User: The target is a DUF4019 domain-containing protein from Pseudomonadota, possibly just one domain of it, and the binder is a 66-residue minibinder.

Target sequence: MTKRLFAILLLLLVTHAVHADDSEILQKVESSARSWLEFVDRGQYQESWENSSPLLRTKIPEAVWIKSLTTLRSSRGAINTRFIATAGATKSLSGFPDGDYVVLQFYTTFTGKGLILETVTLVKAADESWQVCDYVIK

Starting binder: EEEEEMEEMMKMQIKQLKASGSPMAEELAPLIEEFYEEFKENGEISEDFEEFMRQLARYQFLESRQ

Predicted structure:
């Protein structure tokens, strides 16, 4: 059992060595998502809106955004751990113009009890930065 | 309950893996199920589970970039 899991991990590591450029893109996108999520974790919901993609800011007014995040996050308490579960790239995303998107999903636990799946969608901006354009909790 | 939420997330992850057309879907799905059962027994998310999921996410990202 453990040996089989290690063999699978080794195969994934070999895949990483062949695709180093894409791994660096994913690392950059995840870092951008995690930096942005710090605003959300601290209850700085206005700051999370201000530091999001224009696609998000055009779609969702700041006041609506703050109210929504307050409802979704204010009662959950402190983050315990957050680790990446899925990642995928797409050029076409429903409800958004065509572009370079990465959809990340995180398993996130909270102090005491609480586990959620956070879906963070990022779009590539003209300056090559990755900006959050959507955030959904299940 | 947290176990029901985790099971739902596991099923969604397996569904997404199969829908992506990944050639490793049939090998990876049972491994995901094994980690879920480990979480059910121990009540914790292990470092091995986190590392497995990170590598799986990297694999899925590479496949999506084709």
């Amino acid at each position: 059992m453990t040996k089989r899991l290690f063999a699978i991990l080794l195969l994934l590591l070999v895949t990483h060595a062949v695709h180093a450029d894409d791994s660096e893109i994913l690392q950059k996108v995840e870092s951008s998502a995690r930096s942005w999520l710090e605003f959300v974790d601290r209850g700085q919901y206005q700051e999370s809106w201000e530091n999001s993609s224009p696609l998000l800011r055009t779609k969702i007014p700041e006041a609506v955004w703050i109210k929504s995040l307050t409802t979704l996050r204010s009662s959950r308490g402190a983050i315990n751990t957050r680790f990446i579960a899925t990642a995928g790239a797409t050029k076409s995303l429903s409800g958004f113009p065509d572009g370079d998107y990465v959809v990340l999903q995180f398993y996130t636990t909270f102090t005491g009890k609480g586990l959620i799946l956070e879906t963070v969608t990022l779009v590539k901006a003209a300056d090559e930065s990755w900006q959050v354009c959507d955030y959904v909790i299940k | 309950e947290e176990e029901e939420e985790m099971e739902e997330m596991m099923k969604m992850q397996i569904k997404q893996l199969k829908a992506s057309g990944s050639p490793m879907a049939e090998e990876l799905a049972p491994l995901i199920e094994e980690f879920y059962e480990e979480f059910k027994e121990n009540g914790e998310i292990s470092e091995d589970f986190e590392e497995f999921m990170r590598q799986l996410a990297r694999y899925q990202f590479l496949e999506s970039r084709q």

Where does the binder sit?

Expert: Its first and third helices lie against target strands bearing Phe83, Thr86 and Tyr107, and the third also reaches the target helix carrying Asp22 and Leu26. All structures and binding effects here are computed, not measured. Each round is compared with the reference, the best design so far.

User: What does Met6Leu do? Met6, in the binder's first helix, rests on target Tyr107 and Leu115.

Expert: Predicted binding is essentially unchanged, and the reference stays. Leucine keeps Leu115 but loses Tyr107, a contact that seems dispensable in this setting.

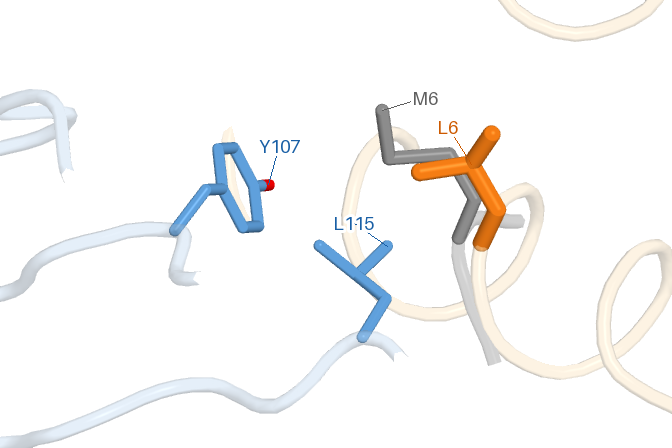
Met6Leu beside target Tyr107 and Leu115, with the old side chain gray, the new one orange and target residues blue. Throughout, dashed lines are the polar contacts of just the one model drawn; the description keeps to bonds found in a majority of the models.

User: And Ile45Val + Arg58Trp + Arg65Gln? The binder's loop residue Ile45 touches target Phe83. In its third helix, Arg58 touches target Leu26, and Arg65 meets Ala89 and forms a salt bridge with Asp22.

Expert: The calculation disfavors the set, so it is dropped. Val45 adds target Thr81 and Trp58 adds His16 and Ser23, but uncharged Gln65 gives up the salt bridge, and binder Phe61 loses its backbone hydrogen bond to target Ala87. Those losses may outweigh the added packing.

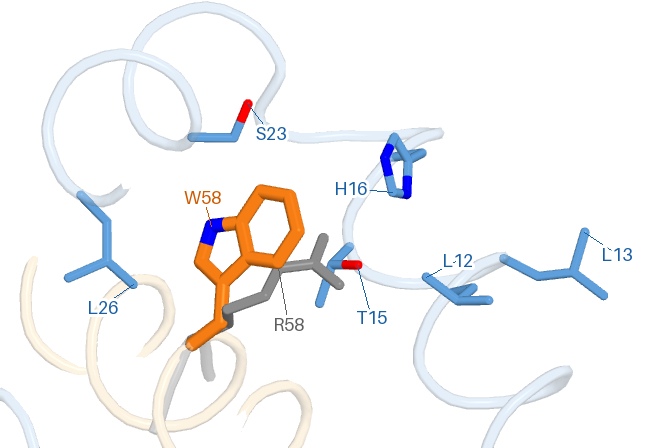
Arg58Trp near target His16, Ser23 and Leu26.

User: What about Glu2Asp + Glu50Gln? Glu2, in the first helix, hydrogen-bonds to the backbone of target Gly114, while Glu50, in the third, lies on target Phe83.

Expert: The pair is predicted to bind better and becomes the reference. The shorter Asp2 bonds to the backbone of target Leu115 instead, and Gln50 stays on Phe83. A neutral amide may suit that aromatic neighbor, though either mutation could be responsible.

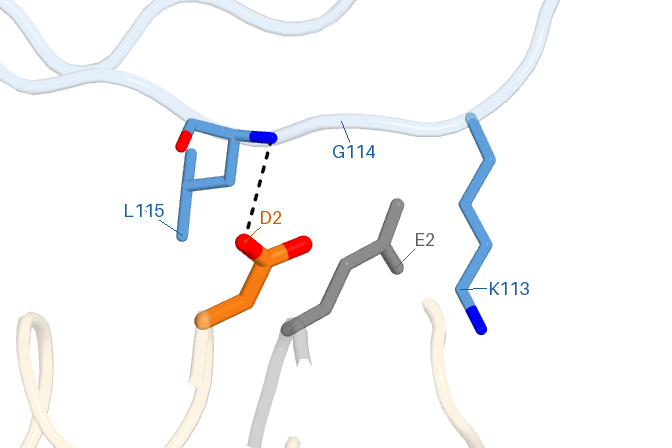
Glu2Asp beside target Lys113, Gly114 and Leu115.

User: How does Phe61Ser fare? This third-helix residue contacts target Asp22, Ile25, Leu26, Val102 and Ala87 through Ala89, besides its backbone bond.

Expert: It is a far poorer predicted binder and is discarded. No reliable placement on the target emerges. Small, polar serine presumably cannot fill the largely nonpolar space between the target's helix and strand.

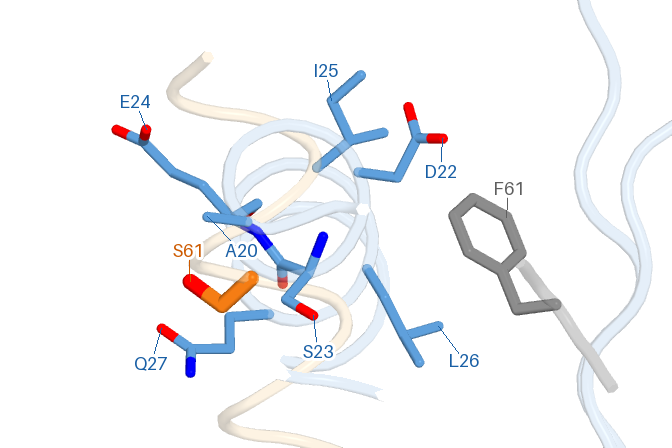
Phe61Ser laid onto the earlier design's pose, near target Asp22, Ile25 and Leu26.

User: And Met6Glu + Ala57Asn? Met6 now has packing and a backbone hydrogen bond with target Tyr107, and third-helix Ala57 sits against target Ile84 and Thr86.

Expert: The modelled interface deteriorates sharply, leaving the binder's position uncertain, and the reference holds. Both mutations put polar groups where nonpolar ones pack, and asparagine also needs more room than alanine. Either could be the cause.

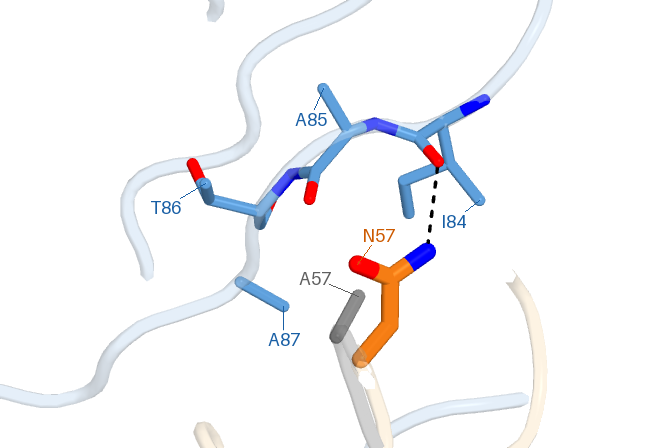
Ala57Asn against target Ile84, Ala85, Thr86 and Ala87.

User: What does Arg58Leu do? Here Arg58 hydrogen-bonds to target Ser23 and leans on Leu26.

Expert: The prediction hardly moves, so arginine stays. Leucine touches target His16, Ser23 and Leu26, and its packing perhaps offsets the lost hydrogen bond.

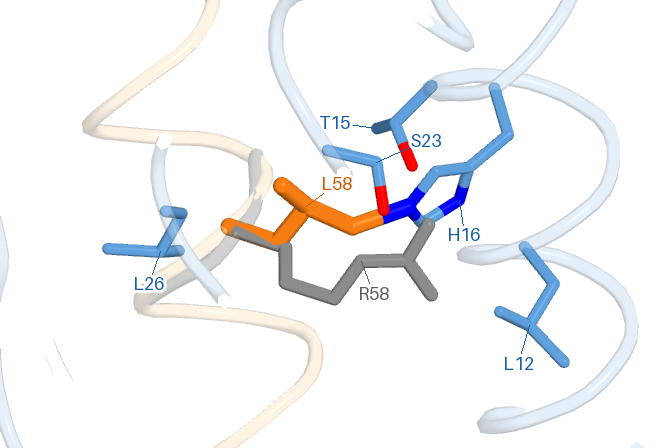
Arg58Leu near target His16, Ser23 and Leu26.

User: Then Met9His + Met24Glu? Met9, in the first helix, touches target Thr86, Tyr107 and Leu117. Met24, in the second, touches target Leu10 and Val14.

Expert: This pair is strongly favored by the calculation and is carried forward. His9 still packs against target Tyr107 and Leu117 and adds hydrogen bonds to Gln105 and Tyr107, while Glu24 only grazes Val14. Binder Asp2 trades target Leu115 for Ile116 and a salt bridge with Arg76. A ring that both packs and hydrogen-bonds plausibly suits this partly polar strand surface, but its contribution is not isolated.

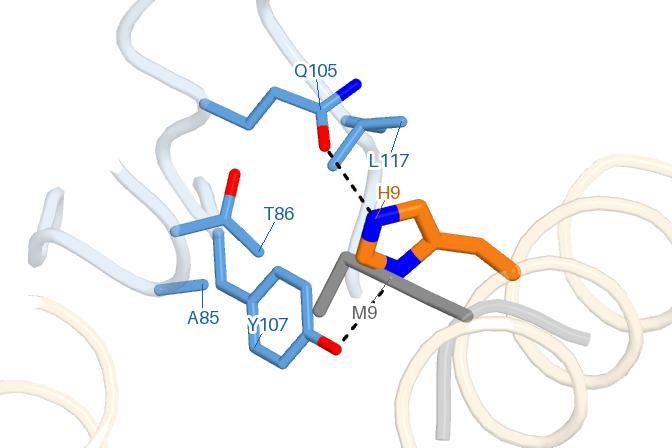
Met9His among target Thr86, Gln105, Tyr107 and Leu117.

User: What about Glu1Ser? The binder's first residue has no lasting contact with the target.

Expert: The modelled interface improves, making this the reference. Serine has no lasting contact either, and binder His9 loses its bond to target Gln105, so the contacts do not explain the gain.

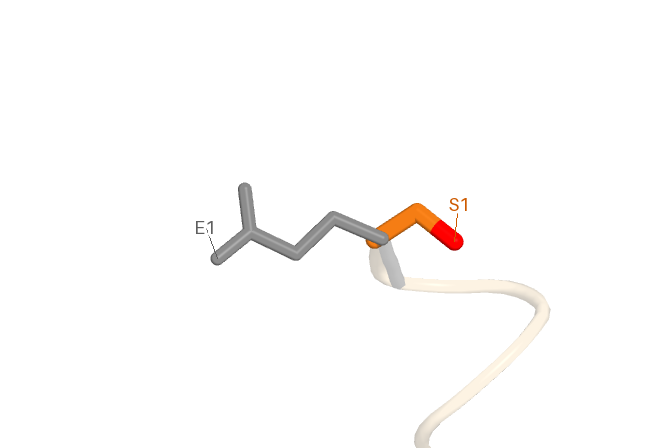
Glu1Ser, with no target residue close enough to be drawn.

User: And Met6Leu + Arg58Leu + Phe61Leu? Met6 now spans target Tyr107, Leu115, Ile116 and Leu117. Arg58 brushes target Ser23 and Leu26, and Phe61 still sits between the target's helix and strand.

Expert: The trio is predicted to bind much worse and is not kept. Leu6 touches only target Tyr107, and Leu58 only Leu26. Leu61 keeps the backbone bond but loses Asp22 and Ile25. Binder Tyr36 and Phe39 also lose contacts around target Gly114 and Leu115. Methionine's reach may matter more now than in the starting design, although the mutations cannot be separated.

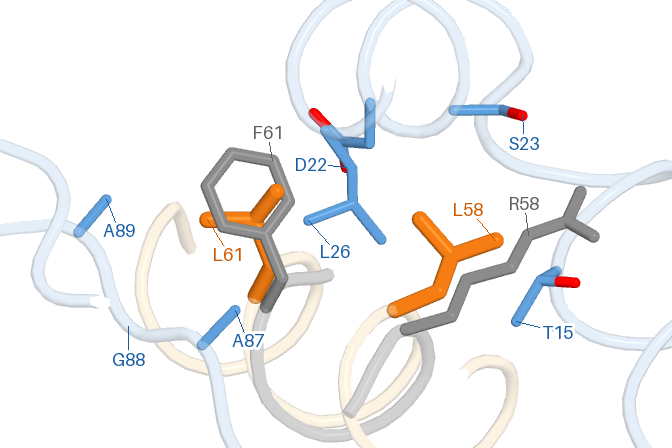
Phe61Leu and Arg58Leu near target Asp22, Leu26 and Ala87.

User: How about Arg58Leu + Phe61Leu + Leu62Ala? Arg58 and Phe61 start as before, and neighboring Leu62 touches target His19 and Asp22.

Expert: This is a better predicted binder and takes over as the reference. The pose shifts, with Leu58 against target Val18, Asp22, Ser23 and Leu26, and Ala62 against Val18 and Asp22. Leu61 retains Leu26 and the Ala87 backbone bond. The binder's second helix gains contacts with target Leu9 and Leu13.

Smaller side chains may let the helices settle differently. Leu58 and Leu61 also appear in the previous round, so their effect seems to depend on keeping Met6, adding Ala62, or both.

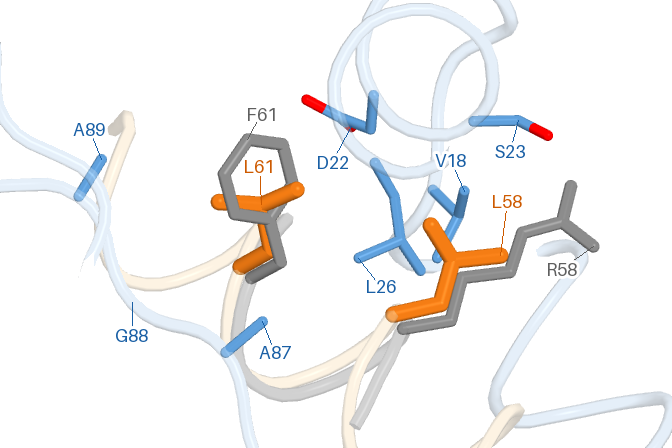
Phe61Leu and Arg58Leu near target Val18, Leu26 and Ala87.

User: What happens with Phe35Ser + Leu58Ile? Phe35, in the second helix, rests on target Phe6, and Leu58 has the contacts just described.

Expert: The calculation strongly disfavors them, and neither is retained. Ser35 hydrogen-bonds to target Arg4 instead, and Ile58 gains His19 but loses Val18 and Leu26. Binder Glu24 also leaves target Leu12 and Leu13. New polar contacts apparently fail to repay the lost nonpolar packing.

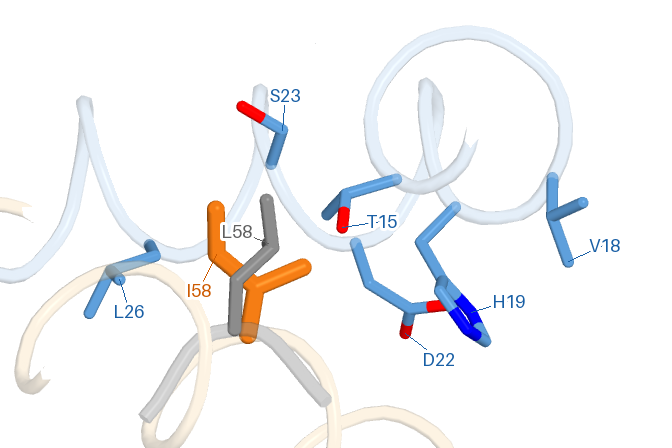
Leu58Ile near target Val18, His19, Asp22, Ser23 and Leu26.

User: And Glu24Asn? Glu24 now lies along target Leu12 and Leu13.

Expert: Predicted binding is worse, so glutamate stays. Asn24 touches target Leu10 instead, while binder Glu27 and Leu28 lose target Leu9. Glutamate may help hold the two helices in alignment, lying along the leucines with its charge toward water.

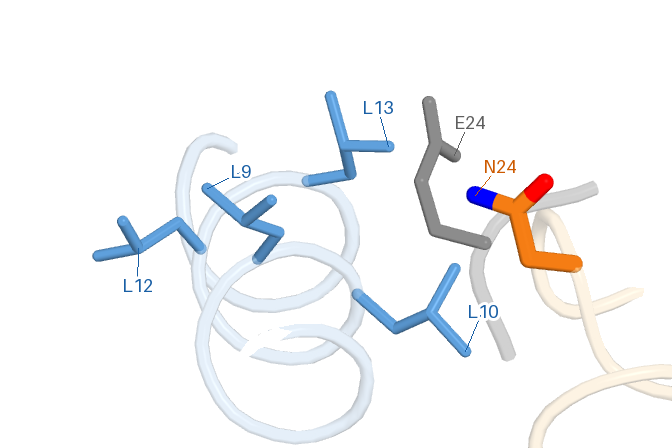
Glu24Asn beside target Leu9, Leu10, Leu12 and Leu13.

User: What of Glu24Asn + Phe35Tyr + Ser64Arg? Glu24 and Phe35 start on the target's first helix. Third-helix Ser64 touches target Gly88 and hydrogen-bonds to the backbone of Ala89.

Expert: The modelled interface deteriorates, leaving the reference in place. Asn24 and Tyr35 have no persistent target contact, and Arg64 only skims Ala89, without the hydrogen bond. Since Glu24Asn is disfavored alone, the cost of the other two is unclear.

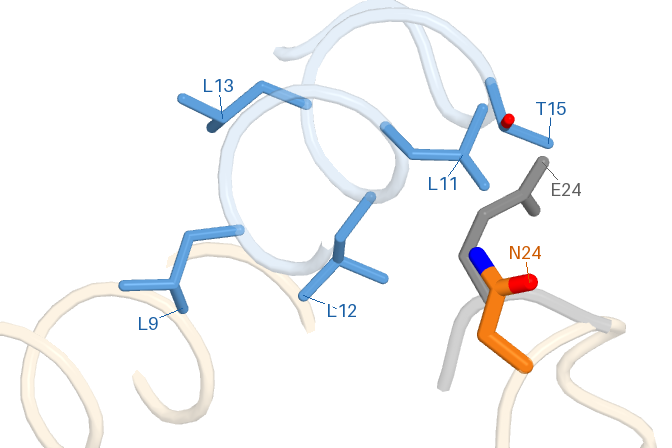
Glu24Asn near target Leu9, Leu12 and Leu13.

User: And Glu24Met + Ile32Val? Glu24 again starts on target Leu12 and Leu13, while second-helix Ile32 just reaches target Tyr107.

Expert: The result is a poorer predicted binder and is set aside. Met24 moves to target Leu10 and Val14, Val32 has no stable contact, and binder Glu27 and Leu28 again lose target Leu9. This suggests that length and hydrophobicity at position 24 do not secure the alignment, though Val32 may contribute.

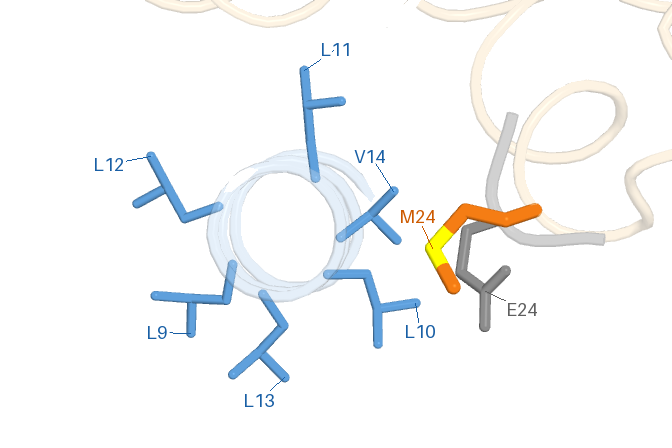
Glu24Met near target Leu10, Leu12, Leu13 and Val14.

User: What about Met6Leu + His9Phe? Met6 spans target Tyr107 and Leu115 through Leu117. His9 packs against Tyr107 and Leu117 and hydrogen-bonds to Tyr107.

Expert: They are predicted to bind far worse and are dropped. Leu6 keeps only target Leu115, and Phe9 only Tyr107, with no polar group for the hydrogen bond. Binder Asp2 also loses its salt bridge to target Arg76. Together they probably loosen the first helix's hold.

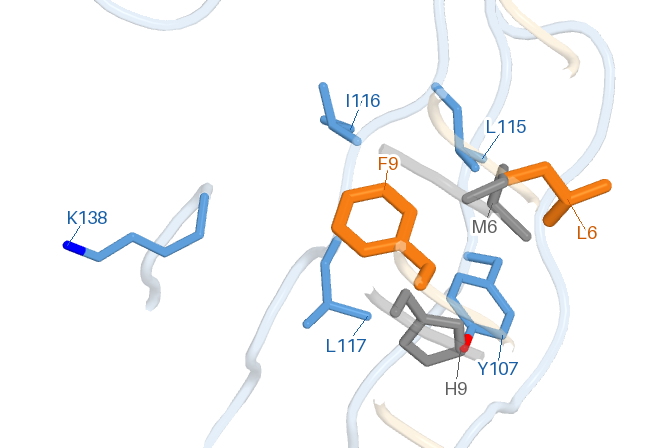
His9Phe and Met6Leu near target Tyr107, Leu115 and Leu117, with the old binder laid onto the new pose.

User: And Glu24His + Phe35His + Gln66Lys? Glu24 starts on target Leu12 and Leu13, Phe35 on Phe6, and the binder's terminal Gln66 grazes target His19.

Expert: The modelled interface deteriorates greatly, and the reference stands. None of the new residues maintains a target contact, and the salt bridge to target Arg76 disappears. Polar histidine rings may fit the target's greasy first helix poorly, but no single mutation can be blamed.

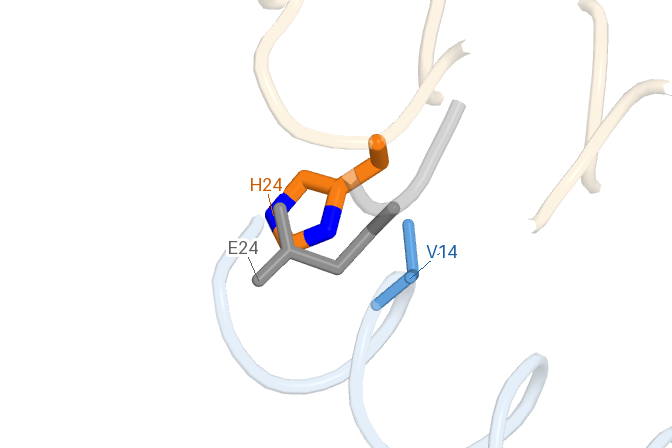
Glu24His near target Val14, with the old binder laid onto the new pose.

User: Which design is best overall?

Expert: The one carrying Glu1Ser + Glu2Asp + Met9His + Met24Glu + Glu50Gln + Arg58Leu + Phe61Leu + Leu62Ala. It is predicted to bind far better than the start, with a confidently modelled interface.

Final binder: SDEEEMEEHMKMQIKQLKASGSPEAEELAPLIEEFYEEFKENGEISEDFQEFMRQLALYQLAESRQ

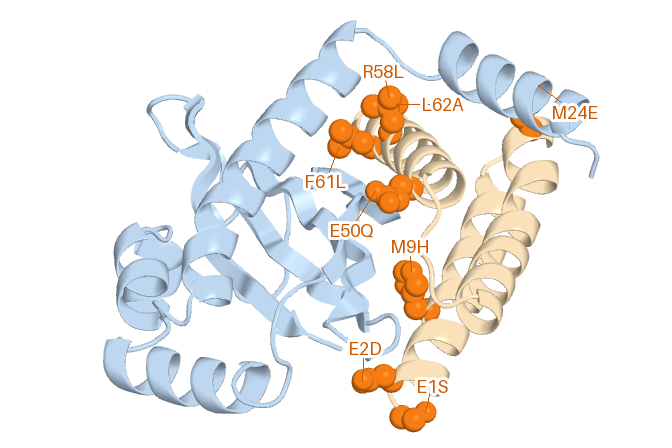
The final complex, with the target pale blue, the binder pale orange and side chains that differ from the start as orange spheres.

User: So what does this target want from a binder?

Expert: On the target's strands, the predictions favor flexible, nonpolar Met6 and hydrogen-bonding His9 around target Tyr107, with Asp2 paired to target Arg76. Binder Ile45, Phe49 and Met53 cover target Phe83.

Near target Leu26, they favor a substantial hydrophobic side chain at binder position 61, whose backbone bonds to target Ala87. Leu61 suits it in combination with Leu58 and small Ala62. Nearby, binder Ser64 bonds to target Ala89 and Arg65 pairs with target Asp22. Along the target's first helix, they favor Glu24 over Leu12 and Leu13, and Phe35 against Phe6.

The predictions argue against serine at 61 and asparagine at 24. More tentatively, because these come in combinations, they disfavor polar replacements at 6, 35 and 57, phenylalanine at 9, isoleucine at 58, and leucine at 6 once His9 is present.